# Recognition of a Bacillus YqzH-like protein by an antibody Fv

A tyrosine stands among acidic residues on a helix near the C-terminus of the YqzH-like protein from Bacillus, the target of this antibody Fv. Every structure and binding outcome here comes from computational prediction, not experiment.

Target: MEKPLIAKMIRNSLYQYQHTIDSIPLTKADYDYLSERILHLYHNGKGELHEIVEDVVYEYLTQNEE

Starting Fv, the initial lead: VH: QVQLVQSGAEVKKPGSSVKVSCKASGGTSNLRAVSWVRQAPGQGLEWMGWINIRVRLINYAQKFQGRVIITADESSNTAYMELNSLKSEDTAVYYCAKKRYSPDDPDSPDDYSYTSIWGQGTMVTVSS VL: DIVLTQTPLSLPVSLGDQASISCRSSQSLLGYRRRRRLHWYLQKPGQSPKLLIYKVSNRASGVPDRFSGSGSGTDFTLKISRVEAEDLGVYFCSQTDHKVRVTFGAGTKLELK

Predicted structure:
Amino acid sequence: MEKPLIAKMIRNSLYQYQHTIDSIPLTKADYDYLSERILHLYHNGKGELHEIVEDVVYEYLTQNEE
Amino acid sequence: QVQLVQSGAEVKKPGSSVKVSCKASGGTSNLRAVSWVRQAPGQGLEWMGWINIRVRLINYAQKFQGRVIITADESSNTAYMELNSLKSEDTAVYYCAKKRYSPDDPDSPDDYSYTSIWGQGTMVTVSS
Amino acid sequence: DIVLTQTPLSLPVSLGDQASISCRSSQSLLGYRRRRRLHWYLQKPGQSPKLLIYKVSNRASGVPDRFSGSGSGTDFTLKISRVEAEDLGVYFCSQTDHKVRVTFGAGTKLELK
């Protein structure tokens, strides 16, 4: 499973929040983090890939890091 | 101790606008996502909208769409809520609030400890 | 929009009573995406609201075990096993939907008889 595909799925998930994302402020490190979390959950049988991407993006948007 | 400190009380005339600030201070927390909630005297809580500063995602409650503008300045760790075309029924205490999460299990997006931090509130009075 | 209906709106009690507050949602909160969550807040007089219960049944840090939350789908309950003076105030239920939109119940005022 290739990270460029997952990165596209992440961007598509962000877009569905009725937000024009013509300048997404996610760094390469952000995409790498999200992709690794998505792959980890997928390989551990935590759901279908598109569902996991949606959940991880929602988690990212709604949870503040300290 | 992370705190959300809001700007002071304001008295406004109908038809004008108000801009309330909300600054995160204390601790090491960066202000990333903020909700705005108001409470008219003797009434319940009413969610107005939410911003995630990192991805510039903004959601407004339908009631306020077109009148509310929520913005933030990450460099000053401050969020703002501007309400336009004020009416007497906009008299309320306006709160900012943020959530804090501590994941308990990295294999479950829903398995987290959660707290909520609220500003002290800003009274906005709209009168003729 | 999801509407949360709280009952009762006013709940007079004596100290030491058991108290029970209901919150009913207009749509099921059994979201497959886990994005529709029910929370409870307490607002004491002159204070900002404070989180009491999150994700239906989890007590926030520092919340005594006399508070418990339960329910699923559309019907949710907050219980206080023995009301103390510090528990007086207004209780709100709240939910966050799949687009990070929030609604609150109208509130239940817990007050002395």

Numbering is sequential along each chain. Antibody residues are marked heavy-chain or light-chain; all others belong to the target.

1. Heavy-chain Leu57, resting against target Tyr17 and Leu61, changes to Glu. Heavy-chain Tyr112, grazing Gln63, changes to Trp, and light-chain Asp97, whose backbone hydrogen-bonds to Tyr58, to Glu. The variant is predicted to engage the target less strongly than the current lead. No reliable pose emerges; a carboxylate on a hydrophobic patch is one plausible cause.

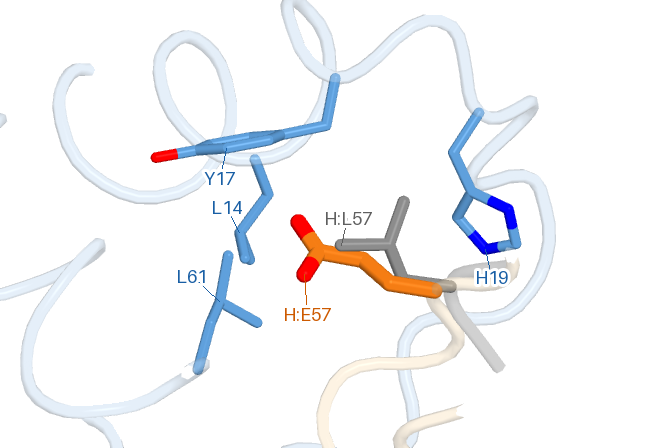
Heavy-chain Leu57 to Glu, overlaid on the earlier pose near Tyr17 and Leu61, with the old side chain gray, the new orange and target residues blue. These views use one predicted model apiece and draw its polar contacts as dashes; some don't hold up in repeat predictions, and the text doesn't count them.

2. Heavy-chain Asn52, hydrogen-bonded to the target's Leu61 backbone, changes to Thr, and heavy-chain Lys98, touching Asn64 and salt-bridged to Glu66, to His. Heavy-chain Tyr112 (near Gln63) becomes Arg and light-chain Asp97 (at Tyr58) Asn. For predicted binding, the set is harmful. The complex is too uncertain to read, but shorter, mostly neutral histidine probably cannot sustain the salt bridge.

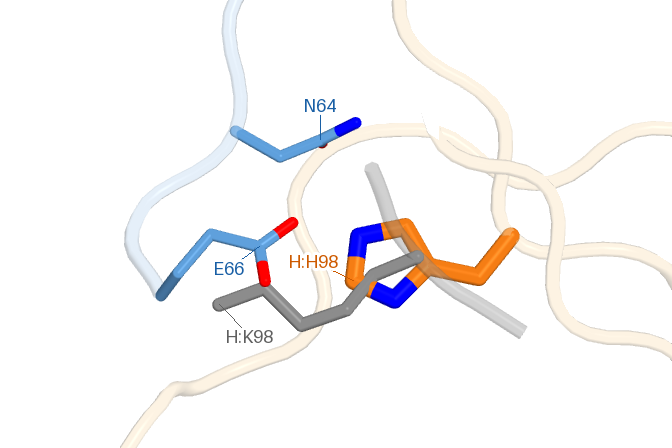
Heavy-chain Lys98 to His, with target Asn64 and Glu66.

3. Heavy-chain Arg100, lying against target Glu66, and heavy-chain Arg56, without a stable partner, both change to Tyr. Light-chain Thr96, brushing Tyr58, becomes Lys. Modelled binding afterwards is weaker. With no dependable pose, the cause is unclear, though losing two arginines may matter against an acidic surface.

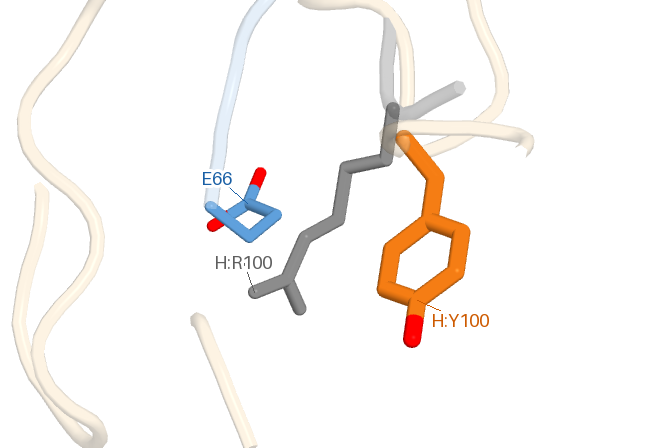
Heavy-chain Arg100 to Tyr, overlaid on the earlier pose near target Glu66.

4. Light-chain Val100, against target Thr62, changes to Ile, and light-chain Lys99, skimming Tyr17, to Leu. Heavy-chain Ile58 becomes Thr and heavy-chain Asp111 Gln; neither had a lasting contact. This variant is predicted to engage more strongly and becomes the current lead. Light-chain Ile100 reaches Tyr17, Tyr58, Leu61 and Thr62, while light-chain Leu99 covers Gln16 and Tyr17. The heavy-chain Thr58 backbone bonds to Gln18, and heavy-chain Gln111 meets Asp55. Better hydrophobic burial and one less acid near Asp55 may both contribute.

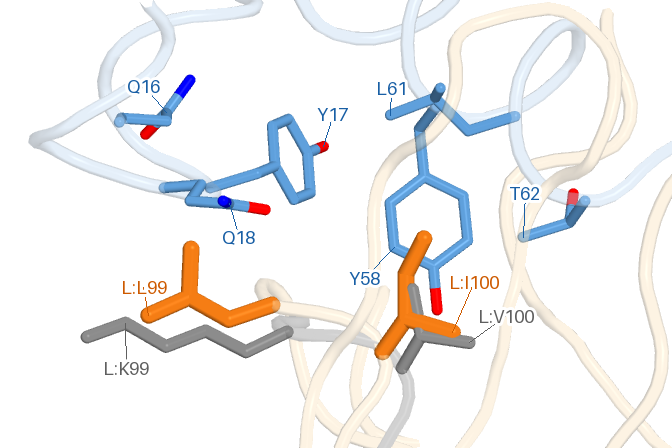
Light-chain Val100 to Ile and Lys99 to Leu, with target Gln16, Tyr17, Tyr58, Leu61 and Thr62.

5. Heavy-chain Arg32, now bonded to the target's Tyr60 backbone and salt-bridged to Glu65, changes to Gln. Heavy-chain Asp107, hydrogen-bonded to His40, also becomes Gln, and heavy-chain Ser113, against Thr62, becomes Pro. The computed effect on binding is unfavorable. The pose shifts: heavy-chain Gln32 only touches Gln63, the other two positions disengage, and backbone bonds to Asn64 disappear. The lost polar anchors probably held this edge in register.

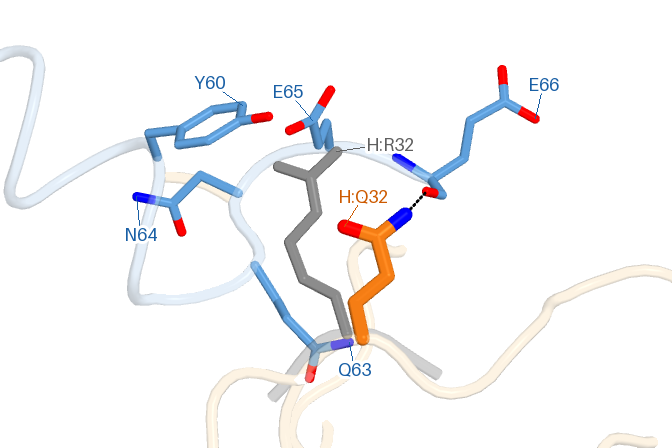
Heavy-chain Arg32 to Gln, with target Tyr60, Gln63 and Glu65.

6. Heavy-chain Leu57, now against target Gln18, Ile21 and Leu61, changes to Ile, and light-chain Val102, making no regular contact, to Thr. Predicted binding is stronger, and both changes are carried forward. Heavy-chain Ile57 meets Tyr17 and Gln18, while light-chain Thr102 remains unengaged. Nearby, light-chain Arg34 gains Tyr58 and light-chain Arg35 loses Glu54 and Asp55. These mixed exchanges do not clearly explain the gain.

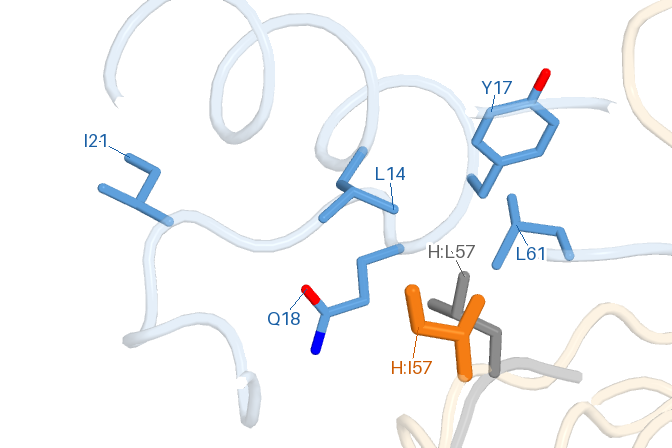
Heavy-chain Leu57 to Ile, with target Tyr17, Gln18, Ile21 and Leu61.

7. Light-chain Ile100, nestled among target Tyr17, Tyr58, Leu61 and Thr62, changes to Leu. Heavy-chain Asn52, bonded to the Leu61 backbone, becomes Tyr, and heavy-chain Pro106, whose backbone bonds to His40, becomes Gln. The variant is expected to engage far less strongly than the current lead. Its placement is unresolved. An aromatic ring may not fit the asparagine's space, and leucine's different branching may also matter.

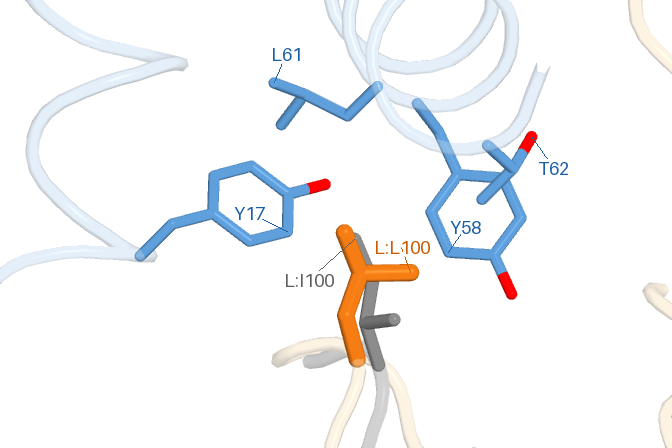
Light-chain Ile100 to Leu, with target Tyr17, Tyr58, Leu61 and Thr62.

8. Heavy-chain Val55, touching target Leu26, changes to Leu. Heavy-chain Lys99, whose backbone bonds to Asn64, becomes Ile, and heavy-chain Ser113, against Thr62, becomes Thr. For predicted binding, the combination is beneficial, making it the current lead. Heavy-chain Leu55 spans Pro25, Leu26 and Tyr60, and heavy-chain Thr113 hydrogen-bonds to Tyr58 while pressing on it and Thr62. Heavy-chain Ile99 merely grazes Thr62. Fuller packing seems to outweigh the backbone bonds lost at Asn64.

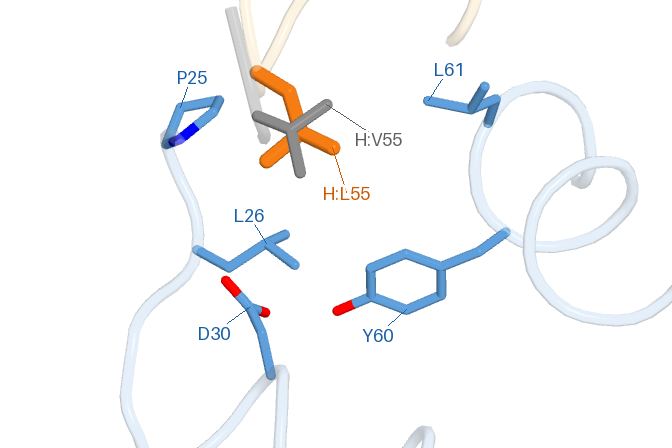
Heavy-chain Val55 to Leu, with target Pro25, Leu26 and Tyr60.

9. Light-chain Ile100, against target Tyr17, Tyr58 and Thr62, changes to Trp. Light-chain Asp97 becomes Asn and heavy-chain Ser29 His; these only brushed Tyr58 and Asn64, respectively. Computed binding is much weaker. Both light-chain positions keep their partners, and heavy-chain His29 bonds to Glu66. However, heavy-chain Trp50 loses Tyr17, and heavy-chain Ile57 loses Leu14 and Pro25, suggesting that the bulky indole displaces neighboring packing.

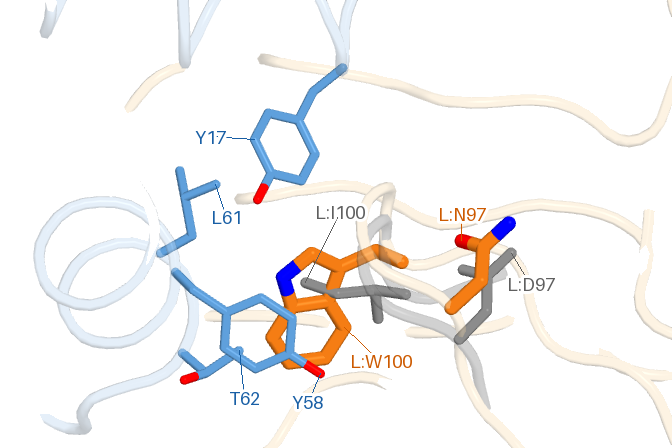
Light-chain Ile100 to Trp and Asp97 to Asn, with target Tyr17, Tyr58 and Thr62.

10. Heavy-chain Trp50, covering target Tyr17 and Leu61, changes to Glu. Also changed are heavy-chain Thr58 (bonded to Gln18) to Leu, heavy-chain Asn59 (bonded to the Tyr17 backbone) to Met, and heavy-chain Pro106 (skimming Arg37 and Glu59) to Lys. The variant is predicted to engage far less strongly, and no trustworthy pose forms. Replacing an aromatic cover with a charge is a likely cost, as is losing the threonine hydroxyl.

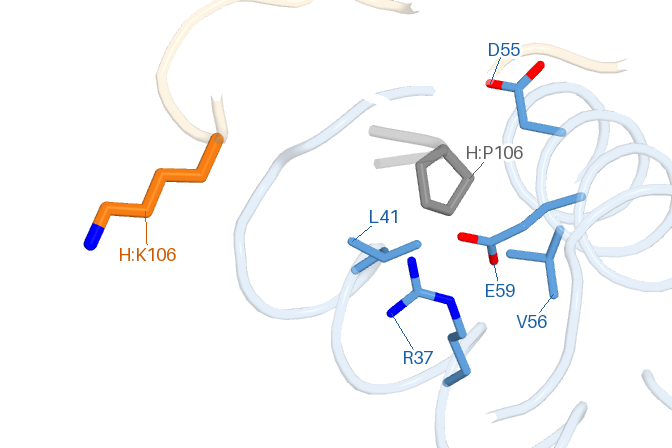
Heavy-chain Pro106 to Lys, overlaid on the earlier pose near target Arg37 and Glu59.

11. Heavy-chain Arg54, salt-bridged to target Asp30 and hydrogen-bonded to Tyr60, changes to Asn. Heavy-chain Leu55, on Pro25, Leu26 and Tyr60, becomes Ile, and heavy-chain Ile99, near Thr62, becomes Val. The modelled effect on binding is harmful. Heavy-chain Asn54 finds no partner, heavy-chain Ile55 trades Tyr60 for Leu61, and heavy-chain Val99 remains marginal. Asparagine probably lacks the reach and charge that Asp30 requires.

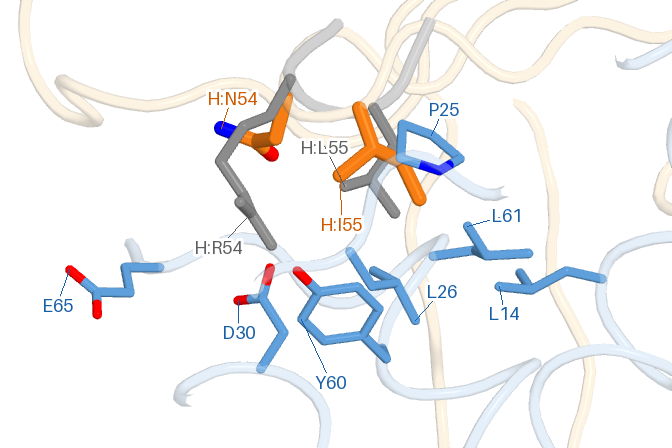
Heavy-chain Leu55 to Ile and Arg54 to Asn, with target Pro25, Leu26, Asp30 and Tyr60.

12. Heavy-chain Leu55, on target Pro25, Leu26 and Tyr60, changes to Phe. Heavy-chain Tyr101, lying across Tyr58, Glu59, Thr62 and Gln63, changes to Glu. Expected binding is much weaker. Heavy-chain Phe55 leaves Pro25 and adds Asp30 and Leu61, while heavy-chain Glu101 retains only Tyr58, now with a hydrogen bond. Repulsion from Glu59 and the loss of a broad ring contact are plausible causes; phenylalanine may also be too large.

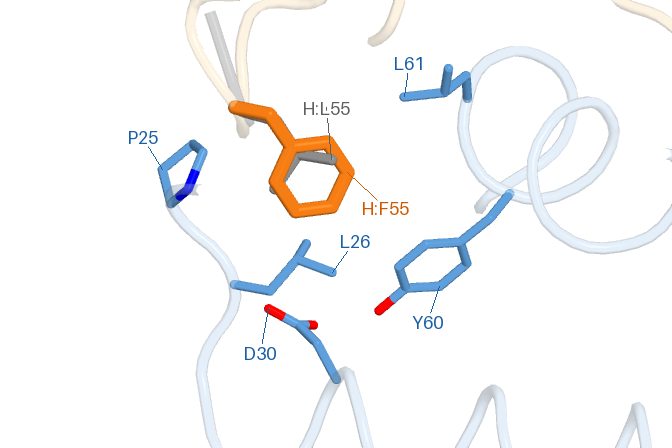
Heavy-chain Leu55 to Phe, with target Pro25, Leu26, Asp30, Tyr60 and Leu61.

13. Heavy-chain Arg32, bonded to the target backbone and salt-bridged to Glu65, changes to Gln, and heavy-chain Asn52, at Leu61, to Arg. Heavy-chain Thr113, on Tyr58 and Thr62, becomes Ser, and light-chain Leu99, on Gln16 and Tyr17, becomes Phe. This variant is predicted to engage far less strongly. Heavy-chain Arg52 preserves the Leu61 bond, but heavy-chain Gln32 holds only Glu65, without a salt bridge. Heavy-chain Ser113 disengages and light-chain Phe99 loses Tyr17, so several losses probably add up.

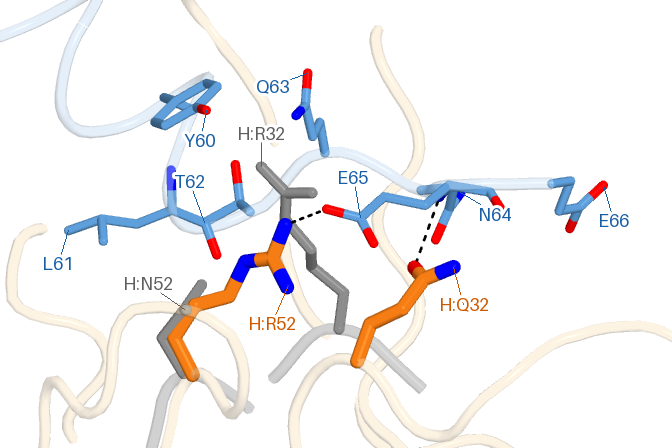
Heavy-chain Arg32 to Gln and Asn52 to Arg, with target Tyr60, Leu61, Gln63 and Glu65.

14. Heavy-chain Tyr101, across target Tyr58, Glu59, Thr62 and Gln63, changes to His. Heavy-chain Gln111, on Asp55 and Tyr58, becomes Tyr, and heavy-chain Asn59, bonded to the Tyr17 backbone, becomes Met. For predicted binding, the changes are roughly inconsequential, and the current lead stays. Heavy-chain His101 keeps most of the packing and bonds to Thr62 and Asn64. Heavy-chain Tyr111 adds Glu59, and heavy-chain Met59 rests against Tyr17. The new contacts apparently just replace the old.

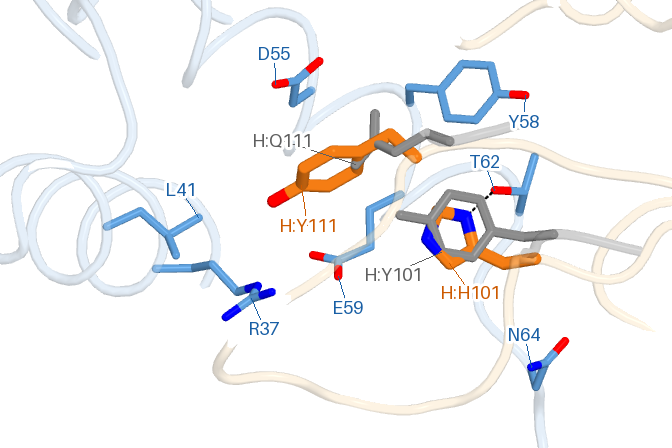
Heavy-chain Tyr101 to His and Gln111 to Tyr, with target Asp55, Tyr58, Glu59 and Thr62.

15. Light-chain Arg33, salt-bridged to target Asp55 and touching Glu51 and the Lys46 backbone, changes to Lys. Light-chain Ile100, on Tyr17, Tyr58 and Thr62, becomes Phe. Heavy-chain Arg54, at Asp30 and Tyr60, becomes Gly, and unengaged heavy-chain Asp104 becomes Tyr. Predicted binding is much weaker, with no credible pose. Glycine cannot bridge to Asp30, lysine offers fewer hydrogen-bond donors, and phenylalanine may crowd the site.

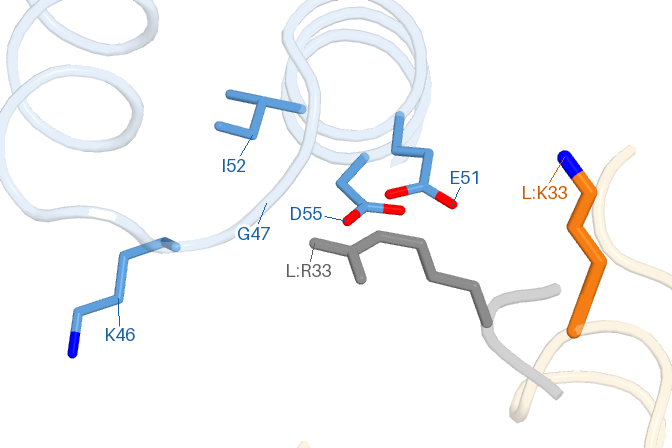
Light-chain Arg33 to Lys, overlaid on the earlier pose near target Lys46, Glu51 and Asp55.

The best design is variant 8, which also carries the changes from variants 4 and 6. Its predicted binding is far better than the starting Fv's, with moderate confidence in the interface.

Final Fv: VH: QVQLVQSGAEVKKPGSSVKVSCKASGGTSNLRAVSWVRQAPGQGLEWMGWINIRLRITNYAQKFQGRVIITADESSNTAYMELNSLKSEDTAVYYCAKIRYSPDDPDSPDQYTYTSIWGQGTMVTVSS VL: DIVLTQTPLSLPVSLGDQASISCRSSQSLLGYRRRRRLHWYLQKPGQSPKLLIYKVSNRASGVPDRFSGSGSGTDFTLKISRVEAEDLGVYFCSQTDHLIRTTFGAGTKLELK

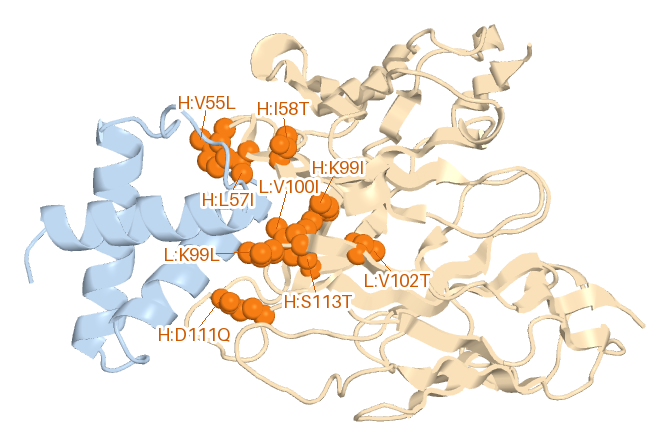
The final complex, with the target pale blue, the binder pale orange and changed side chains as orange spheres.

Because changes came in groups, the preferences of single positions are inferences. The predictions favor close hydrophobic packing around target Tyr17, Tyr58, Leu61 and Thr62, supplied by heavy-chain Trp50 and light-chain Leu99 and Ile100. Medium aliphatic side chains, heavy-chain Leu55 and Ile57, suit the patch of Leu14, Pro25 and Leu26. Along the Tyr58 helix, they favor heavy-chain Thr113, a ring such as Tyr or His at heavy-chain 101, and a neutral polar residue at heavy-chain 111.

The favored rim pairs arginines with target acids: heavy-chain Arg32 with Glu65, heavy-chain Arg54 with Asp30, and light-chain Arg33 with Asp55. Heavy-chain Asn52 and Thr58 add hydrogen bonds to the Leu61 backbone and Gln18. The predictions argue against removing those arginines, putting glutamate at heavy-chain 50, 57 or 101, and placing large aromatics at heavy-chain 55 or light-chain 100.